Reading side-chain replacements in a minibinder for an AraC/XylS-type protein

The target is an HTH araC/xylS-type domain-containing protein from Solirubrobacterales.

Target sequence: MPAVRQATISQRTALYEDATEVVAREYASDLSLDEVARKIATSRRQLQRIYAEIGNTTFRDQLTQVRMERAAELLNQNGVTVREVANRVGYRQAAQFAKAFRVHHGMSPSEFRRR

Starting binder: SAEDAGVSPDARRTYRELLRIVDEAIARGDASEEEKLRITNEIFKNIFRFSPRMARELKRKLRALLSQ

All structures here are computer models, and every effect on binding is predicted from them rather than measured.

The starting binder is the first baseline. Its Leu66, in helix 3, touches target Ile9 and Thr13 and makes a backbone hydrogen bond to Gln6. With Leu66Val, is binding tightened or loosened?

Prediction: seemingly neither, so the baseline stands. Valine meets target Ile9 and Ser10, and the Gln6 bond disappears, while binder Lys45 gains a backbone hydrogen bond to target Gln65. A shorter nonpolar side chain seems adequate here.

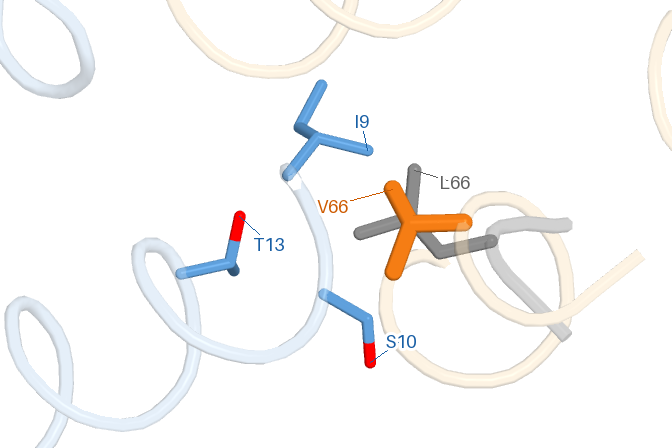
Leu66Val beside target Ile9, Ser10 and Thr13, with the old side chain gray, the new one orange and target residues blue. Only one of the repeated predictions is pictured each time, with dashes for its possible hydrogen bonds; the text follows the consensus of the predictions, so the two can differ.

Binder Phe44, in helix 2, rests against target Thr13, Tyr16, Glu17 and Ile54. Does Phe44Met make the binder bind better?

Prediction: yes, binding goes up, and this mutant becomes the baseline. Methionine keeps target Tyr16, Glu17 and Ile54 but gives up Thr13. Contacts alone do not explain the gain, though a long, flexible chain may settle more easily here.

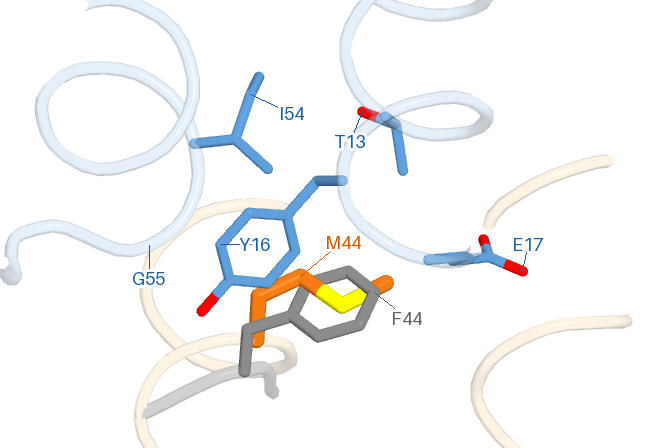
Phe44Met with target Thr13, Tyr16, Glu17 and Ile54.

A turn along helix 2, binder Phe48 lies against target Thr20, Gln62 and Val66. Will the target be bound less tightly after Phe48Asp?

Prediction: yes, far less tightly, and Phe48 stays. The mutant cannot be placed reliably on the target. Aspartate probably covers too little of the patch and brings a charge that is costly to bury.

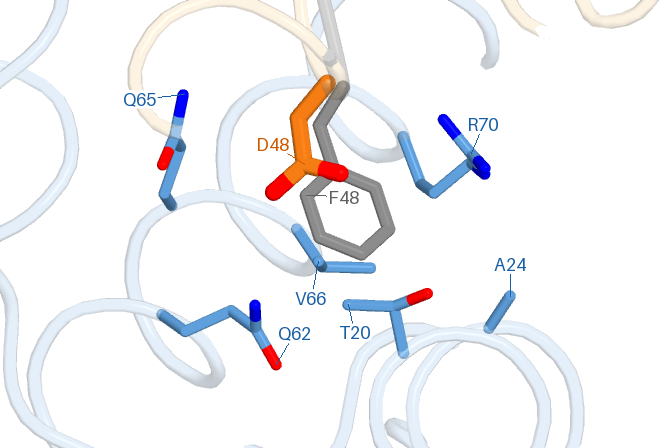
Phe48Asp, overlaid on the baseline pose, with target Thr20, Gln62 and Val66.

Binder Met44 touches target Tyr16, Glu17 and Ile54. Is it true that Met44Ser would impair recognition of the target?

Prediction: true, recognition would be badly impaired, so Met44 remains. No dependable binding arrangement emerges. Serine is likely too short and polar to replace methionine's packing.

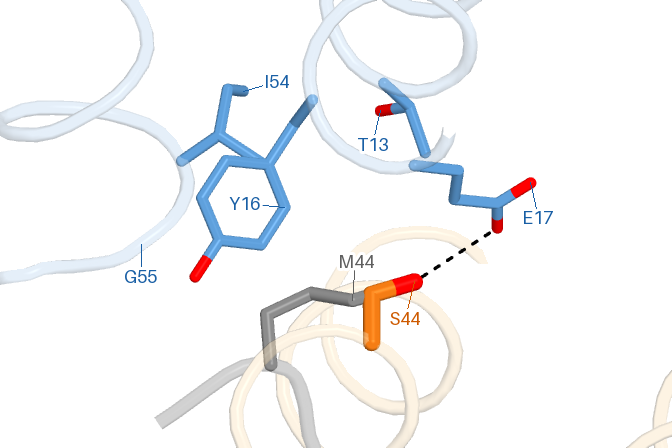
Met44Ser near target Tyr16, Glu17 and Ile54.

In the present baseline, binder Leu66 meets target Ile9 and Ser10. Does Leu66Thr sacrifice binding strength?

Prediction: yes, a great deal, and leucine is kept. Threonine only grazes those residues. It is shaped much like the tolerated valine but has a hydroxyl in place of a methyl, so polarity may be the problem, although valine was tried on an earlier baseline.

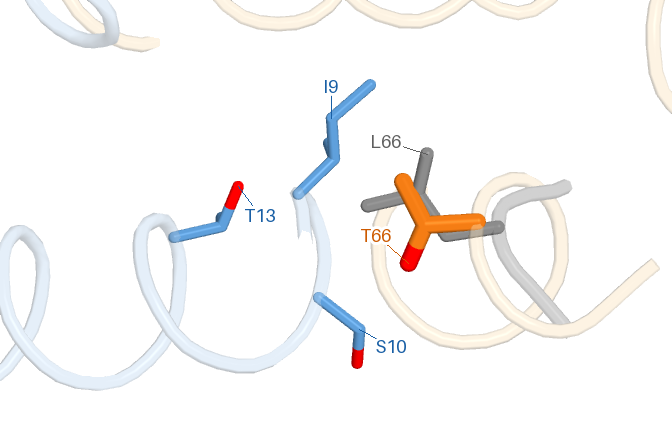
Leu66Thr beside target Ile9, Ser10 and Thr13.

Back at binder Met44, which contacts target Tyr16, Glu17 and Ile54, does the Met44Leu mutant outperform the baseline?

Prediction: no, it underperforms by a wide margin and is dropped. Leucine holds only target Tyr16, and binder Thr40 and Lys59 lose their contacts with target Ile54 and Glu17, respectively. Being nonpolar seems insufficient: leucine may lack the reach of methionine or phenylalanine.

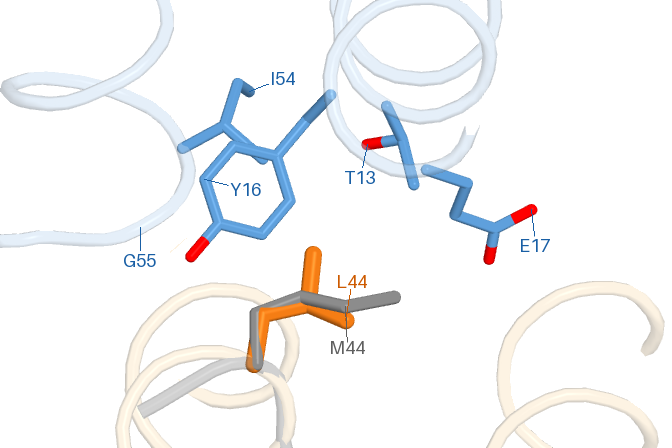
Met44Leu with target Tyr16, Glu17 and Ile54.

The ring of binder Phe48 covers target Thr20, Gln62 and Val66. With Phe48Ala, is binding tightened or loosened?

Prediction: greatly loosened, by the look of it, so the baseline holds. The model finds no convincing placement. Alanine carries no charge, which suggests that losing the ring's bulk is damaging in itself.

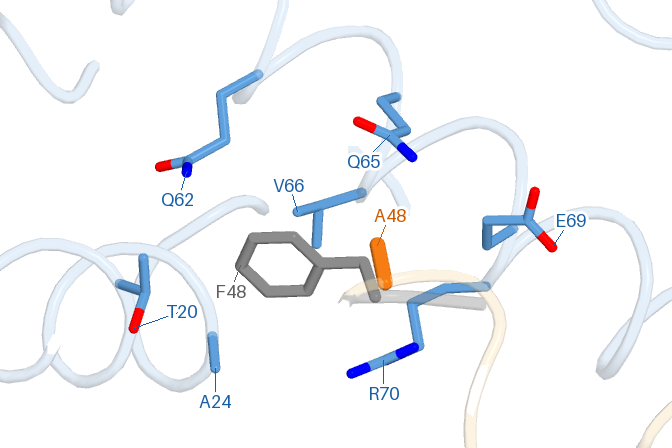
Phe48Ala, overlaid on the baseline pose, with target Thr20, Gln62 and Val66.

Binder Lys36, in helix 2, brushes target Gln6 and Ile9, while binder Leu66 touches Ile9 and Ser10. Do Lys36Asn and Leu66Met together improve binding?

Prediction: no, the mutant binds far worse, and neither replacement is kept. Its position on the target is uncertain. Both changes face the area around target Ile9 and may disturb the fit there, but their effects cannot be separated.

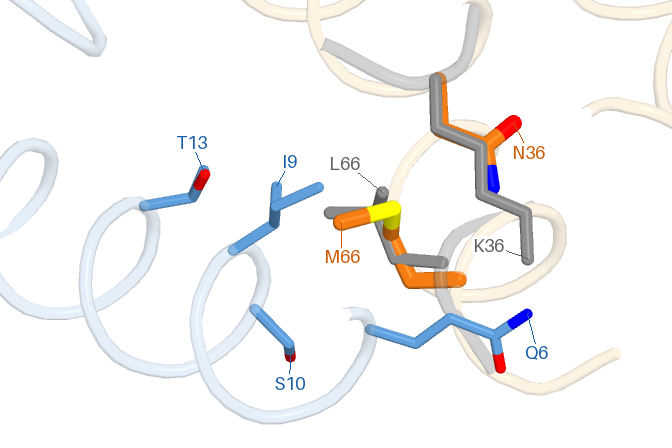
Lys36Asn and Leu66Met, overlaid on the baseline pose, with target Gln6, Ile9 and Ser10.

Binder Lys36 sits lightly against target Gln6 and Ile9, and binder Arg49, further along helix 2, skims Gln65 and Glu69. Will the target be bound less tightly after Lys36Ile with Arg49Lys?

Prediction: yes, less tightly, and the baseline is unchanged. Ile36 now leans on target Gln6, while Lys49 makes the same faint contacts as arginine. These contacts do not account for the decline, and either replacement could be responsible.

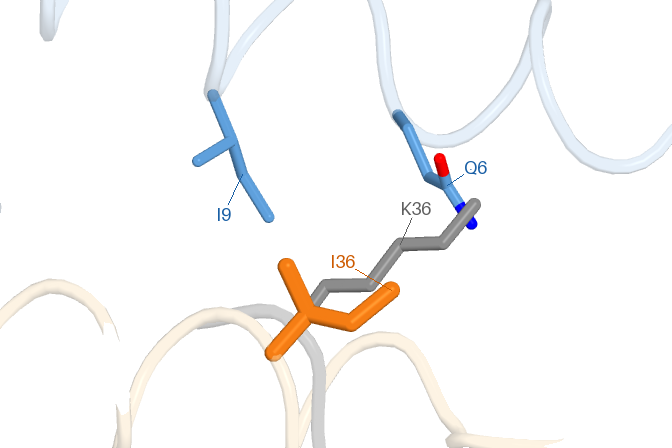
Lys36Ile beside target Gln6 and Ile9.

Binder Asn41, in helix 2, hydrogen-bonds to the backbone of target Glu53 and Ile54 and touches Asn56 in the adjoining loop. Is it true that Asn41Phe would impair recognition?

Prediction: true, and severely, so Asn41 stays. No trustworthy complex is modelled. A phenyl ring cannot donate hydrogen bonds, so it probably leaves the target's backbone oxygens without a partner.

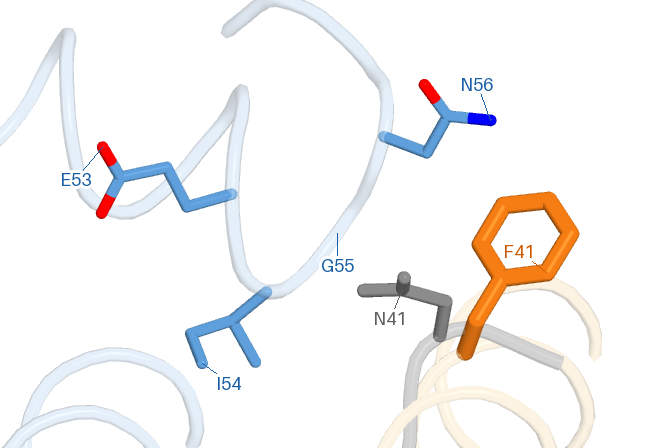
Asn41Phe with target Glu53, Ile54, Gly55 and Asn56.

Binder Asn41 bonds to the backbone of target Glu53 and Ile54, and binder Met44 touches Tyr16, Glu17 and Ile54. Does combining Asn41Arg with Met44Leu sacrifice binding strength?

Prediction: yes, heavily, and the pair is discarded. Arginine keeps the bond to target Glu53 and the contact with Asn56, while leucine again reaches only Tyr16. Met44Leu alone already brings a large predicted loss, so this says little about arginine.

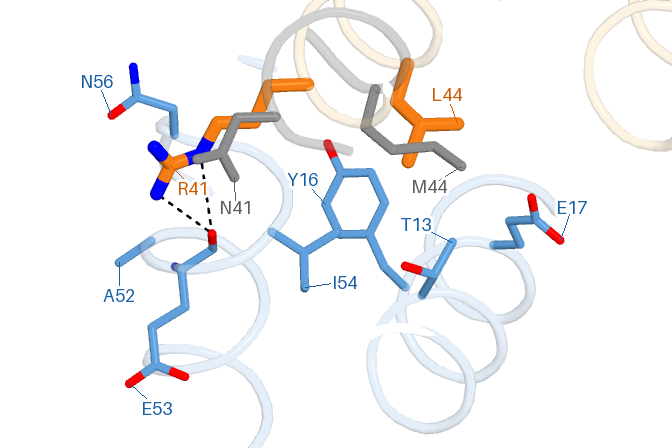
Asn41Arg and Met44Leu with target Tyr16, Glu17, Glu53, Ile54 and Asn56.

Binder Glu33, early in helix 2, makes slight contact with target Arg5 and Ile9, while binder Asn41 bonds to the backbone of Glu53 and Ile54. Does the mutant with Glu33Pro and Asn41Leu outperform the baseline?

Prediction: no, it falls far behind and is set aside. Where it would sit is unclear. Leucine's side chain cannot form hydrogen bonds, and proline may alter the start of the helix. Either could contribute.

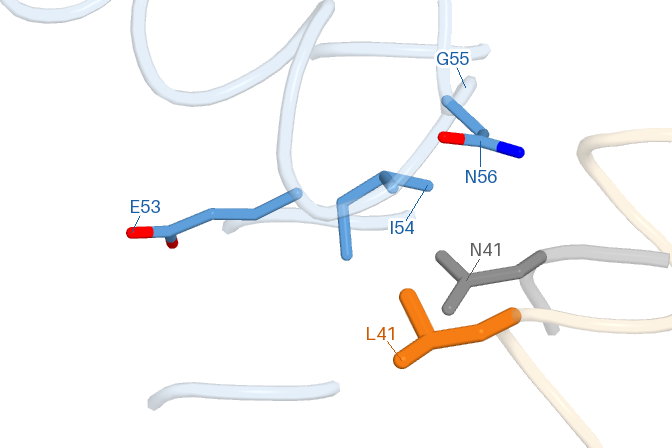
Asn41Leu near target Glu53, Ile54, Gly55 and Asn56.

Binder Thr40, in helix 2, touches target Thr13 and Ile54. With Thr40Phe, is binding tightened or loosened?

Prediction: tightened, by the look of it, making this the new baseline. The ring keeps both neighbours and extends to target Tyr16 and Glu17, probably filling space that threonine left open. Binder Met44 trades target Ile54 for Thr20, and binder Asn41 trades its Glu53 bond for bonds to Gly55 and Asn56.

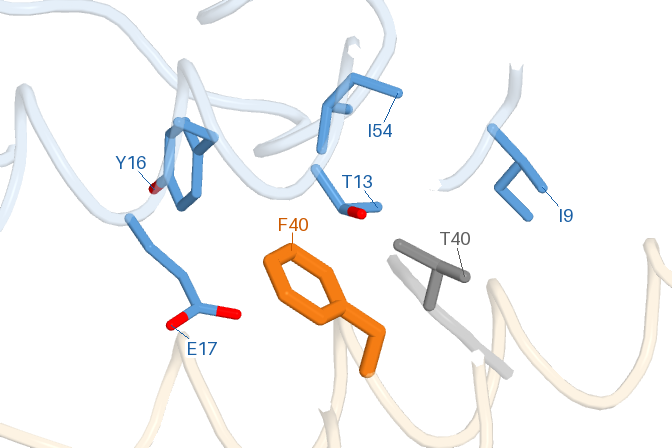
Thr40Phe among target Thr13, Tyr16, Glu17 and Ile54.

Binder Phe40 now spans target Thr13, Tyr16, Glu17 and Ile54. Does Phe40Ile make the binder bind better?

Prediction: no, it binds much worse, and Phe40 is retained. Isoleucine only skims target Ile9, Thr13 and Ile54, and binder Asn41 loses its newly gained bonds. Like threonine, isoleucine branches close to the backbone, and it seems unable to match the ring's reach.

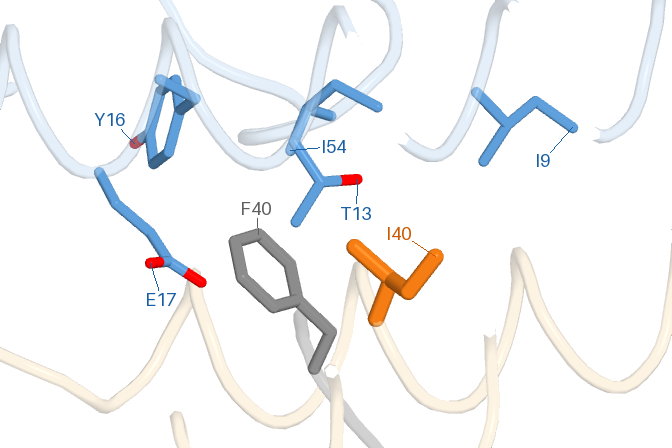
Phe40Ile among target Ile9, Thr13, Tyr16, Glu17 and Ile54.

Binder Asn41 bonds to target Asn56 and the backbone of Ile54 and Gly55, while binder Met44 touches Tyr16, Glu17 and Thr20. Will the target be bound less tightly after Asn41Arg with Met44Tyr?

Prediction: no, more tightly, and both replacements enter the baseline. Arginine bonds to the backbone of target Glu53 and Ile54, and tyrosine keeps methionine's neighbours. A positive donor may suit the exposed oxygens at this helix end, and a ring may offer broader packing, but neither replacement can be credited alone.

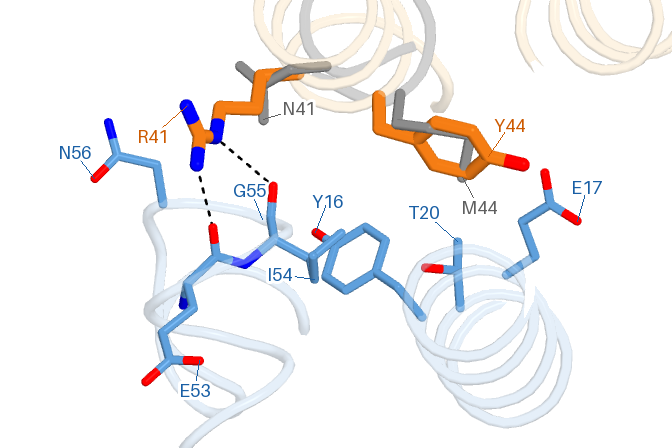
Asn41Arg and Met44Tyr with target Tyr16, Glu17, Thr20, Glu53 and Ile54.

Binder Glu33 now rests against target Arg5 and Ile9. Is it true that Glu33Ile would impair recognition?

Prediction: not true; recognition stays about steady, and the baseline keeps Glu33. Isoleucine touches target Met1, Gln6 and Ile9. This edge of the interface appears to accept either a charged or a nonpolar side chain.

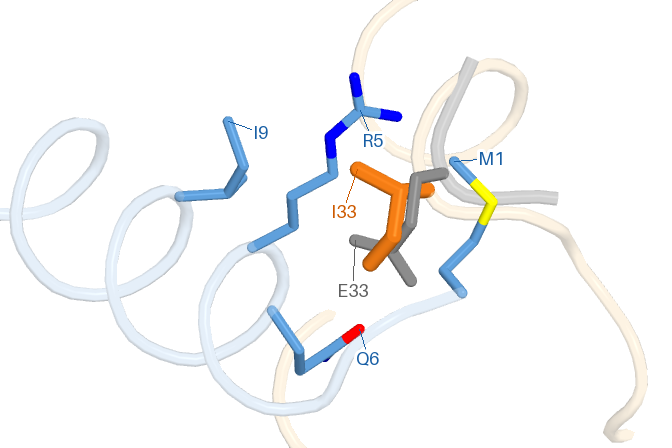
Glu33Ile beside target Met1, Arg5, Gln6 and Ile9.

Binder Lys45, in helix 2, makes a backbone hydrogen bond to target Gln65, and binder Phe48 touches Thr20, Ala24, Gln62, Gln65, Val66 and Glu69. Does Lys45Thr with Phe48Thr sacrifice binding strength?

Prediction: yes, a large amount, so neither is adopted. Thr45 hardly reaches target Gln65, while Thr48 hydrogen-bonds to it and touches Glu69. Binder Tyr44 also gains a bond to target Glu17. The new bonds apparently cannot repay the lost ring, which fits the other replacements at 48, though Lys45Thr may share the blame.

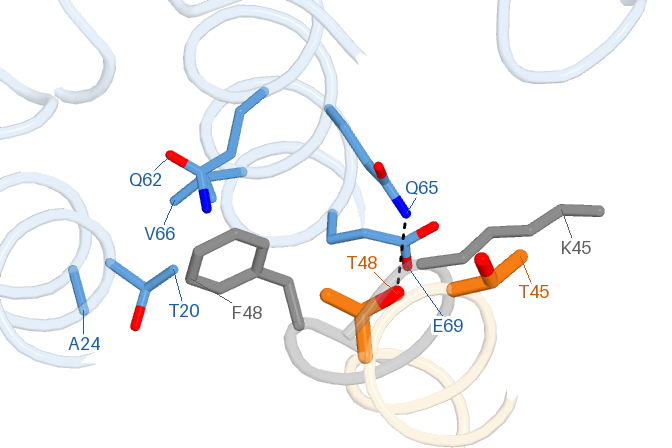
Lys45Thr and Phe48Thr with target Thr20, Ala24, Gln62, Gln65, Val66 and Glu69.

Binder Tyr44 lies against target Tyr16, Glu17 and Thr20. Does the Tyr44Gly mutant outperform the baseline?

Prediction: no, it underperforms greatly, and Tyr44 stays. Glycine makes no lasting contact, and binder Leu66 loses its backbone bond to target Gln6. Removing the side chain likely leaves a gap and may also weaken the helix.

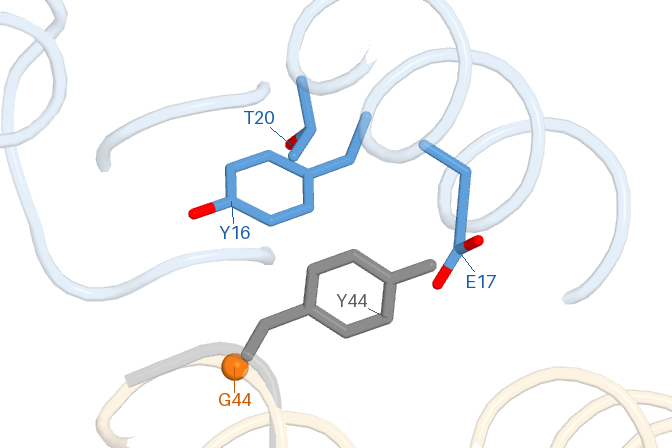
Tyr44Gly with target Tyr16, Glu17 and Thr20.

The best design overall carries Thr40Phe, Asn41Arg and Phe44Tyr, the last by way of methionine. It is predicted to bind far better than the starting binder, with a confidently modelled interface.

Final binder: SAEDAGVSPDARRTYRELLRIVDEAIARGDASEEEKLRIFREIYKNIFRFSPRMARELKRKLRALLSQ

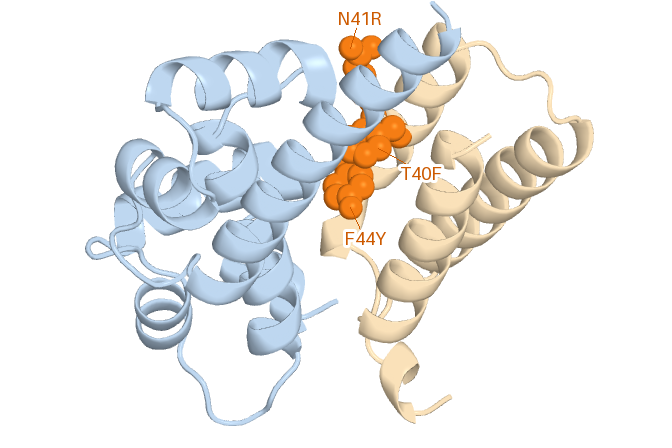
The whole final complex, with the target pale blue, the binder pale orange and side chains that differ from the start as orange spheres.

The predictions favor a binder whose helix 2 presents large side chains at 40, 44 and 48. Position 40 does best with phenylalanine against target Thr13, Tyr16, Glu17 and Ile54. Position 44 suits methionine or an aromatic ring long enough to span target Tyr16 and Glu17. Position 48 calls for phenylalanine over target Thr20, Gln62, Val66 and their neighbours. Beside these, position 41 favors a hydrogen-bond donor for the target backbone around Glu53 and Ile54, either asparagine or, alongside Tyr44, arginine.

Helix 3 supports this core with leucine or valine at 66, near the target's Gln6-to-Thr13 stretch, and in the final model binder Lys59 forms a salt bridge with target Glu21. Position 33 accepts glutamate or isoleucine. The predictions argue against small side chains at 44 or 48, leucine at 44, isoleucine at 40, threonine at 66, and nonpolar side chains at 41.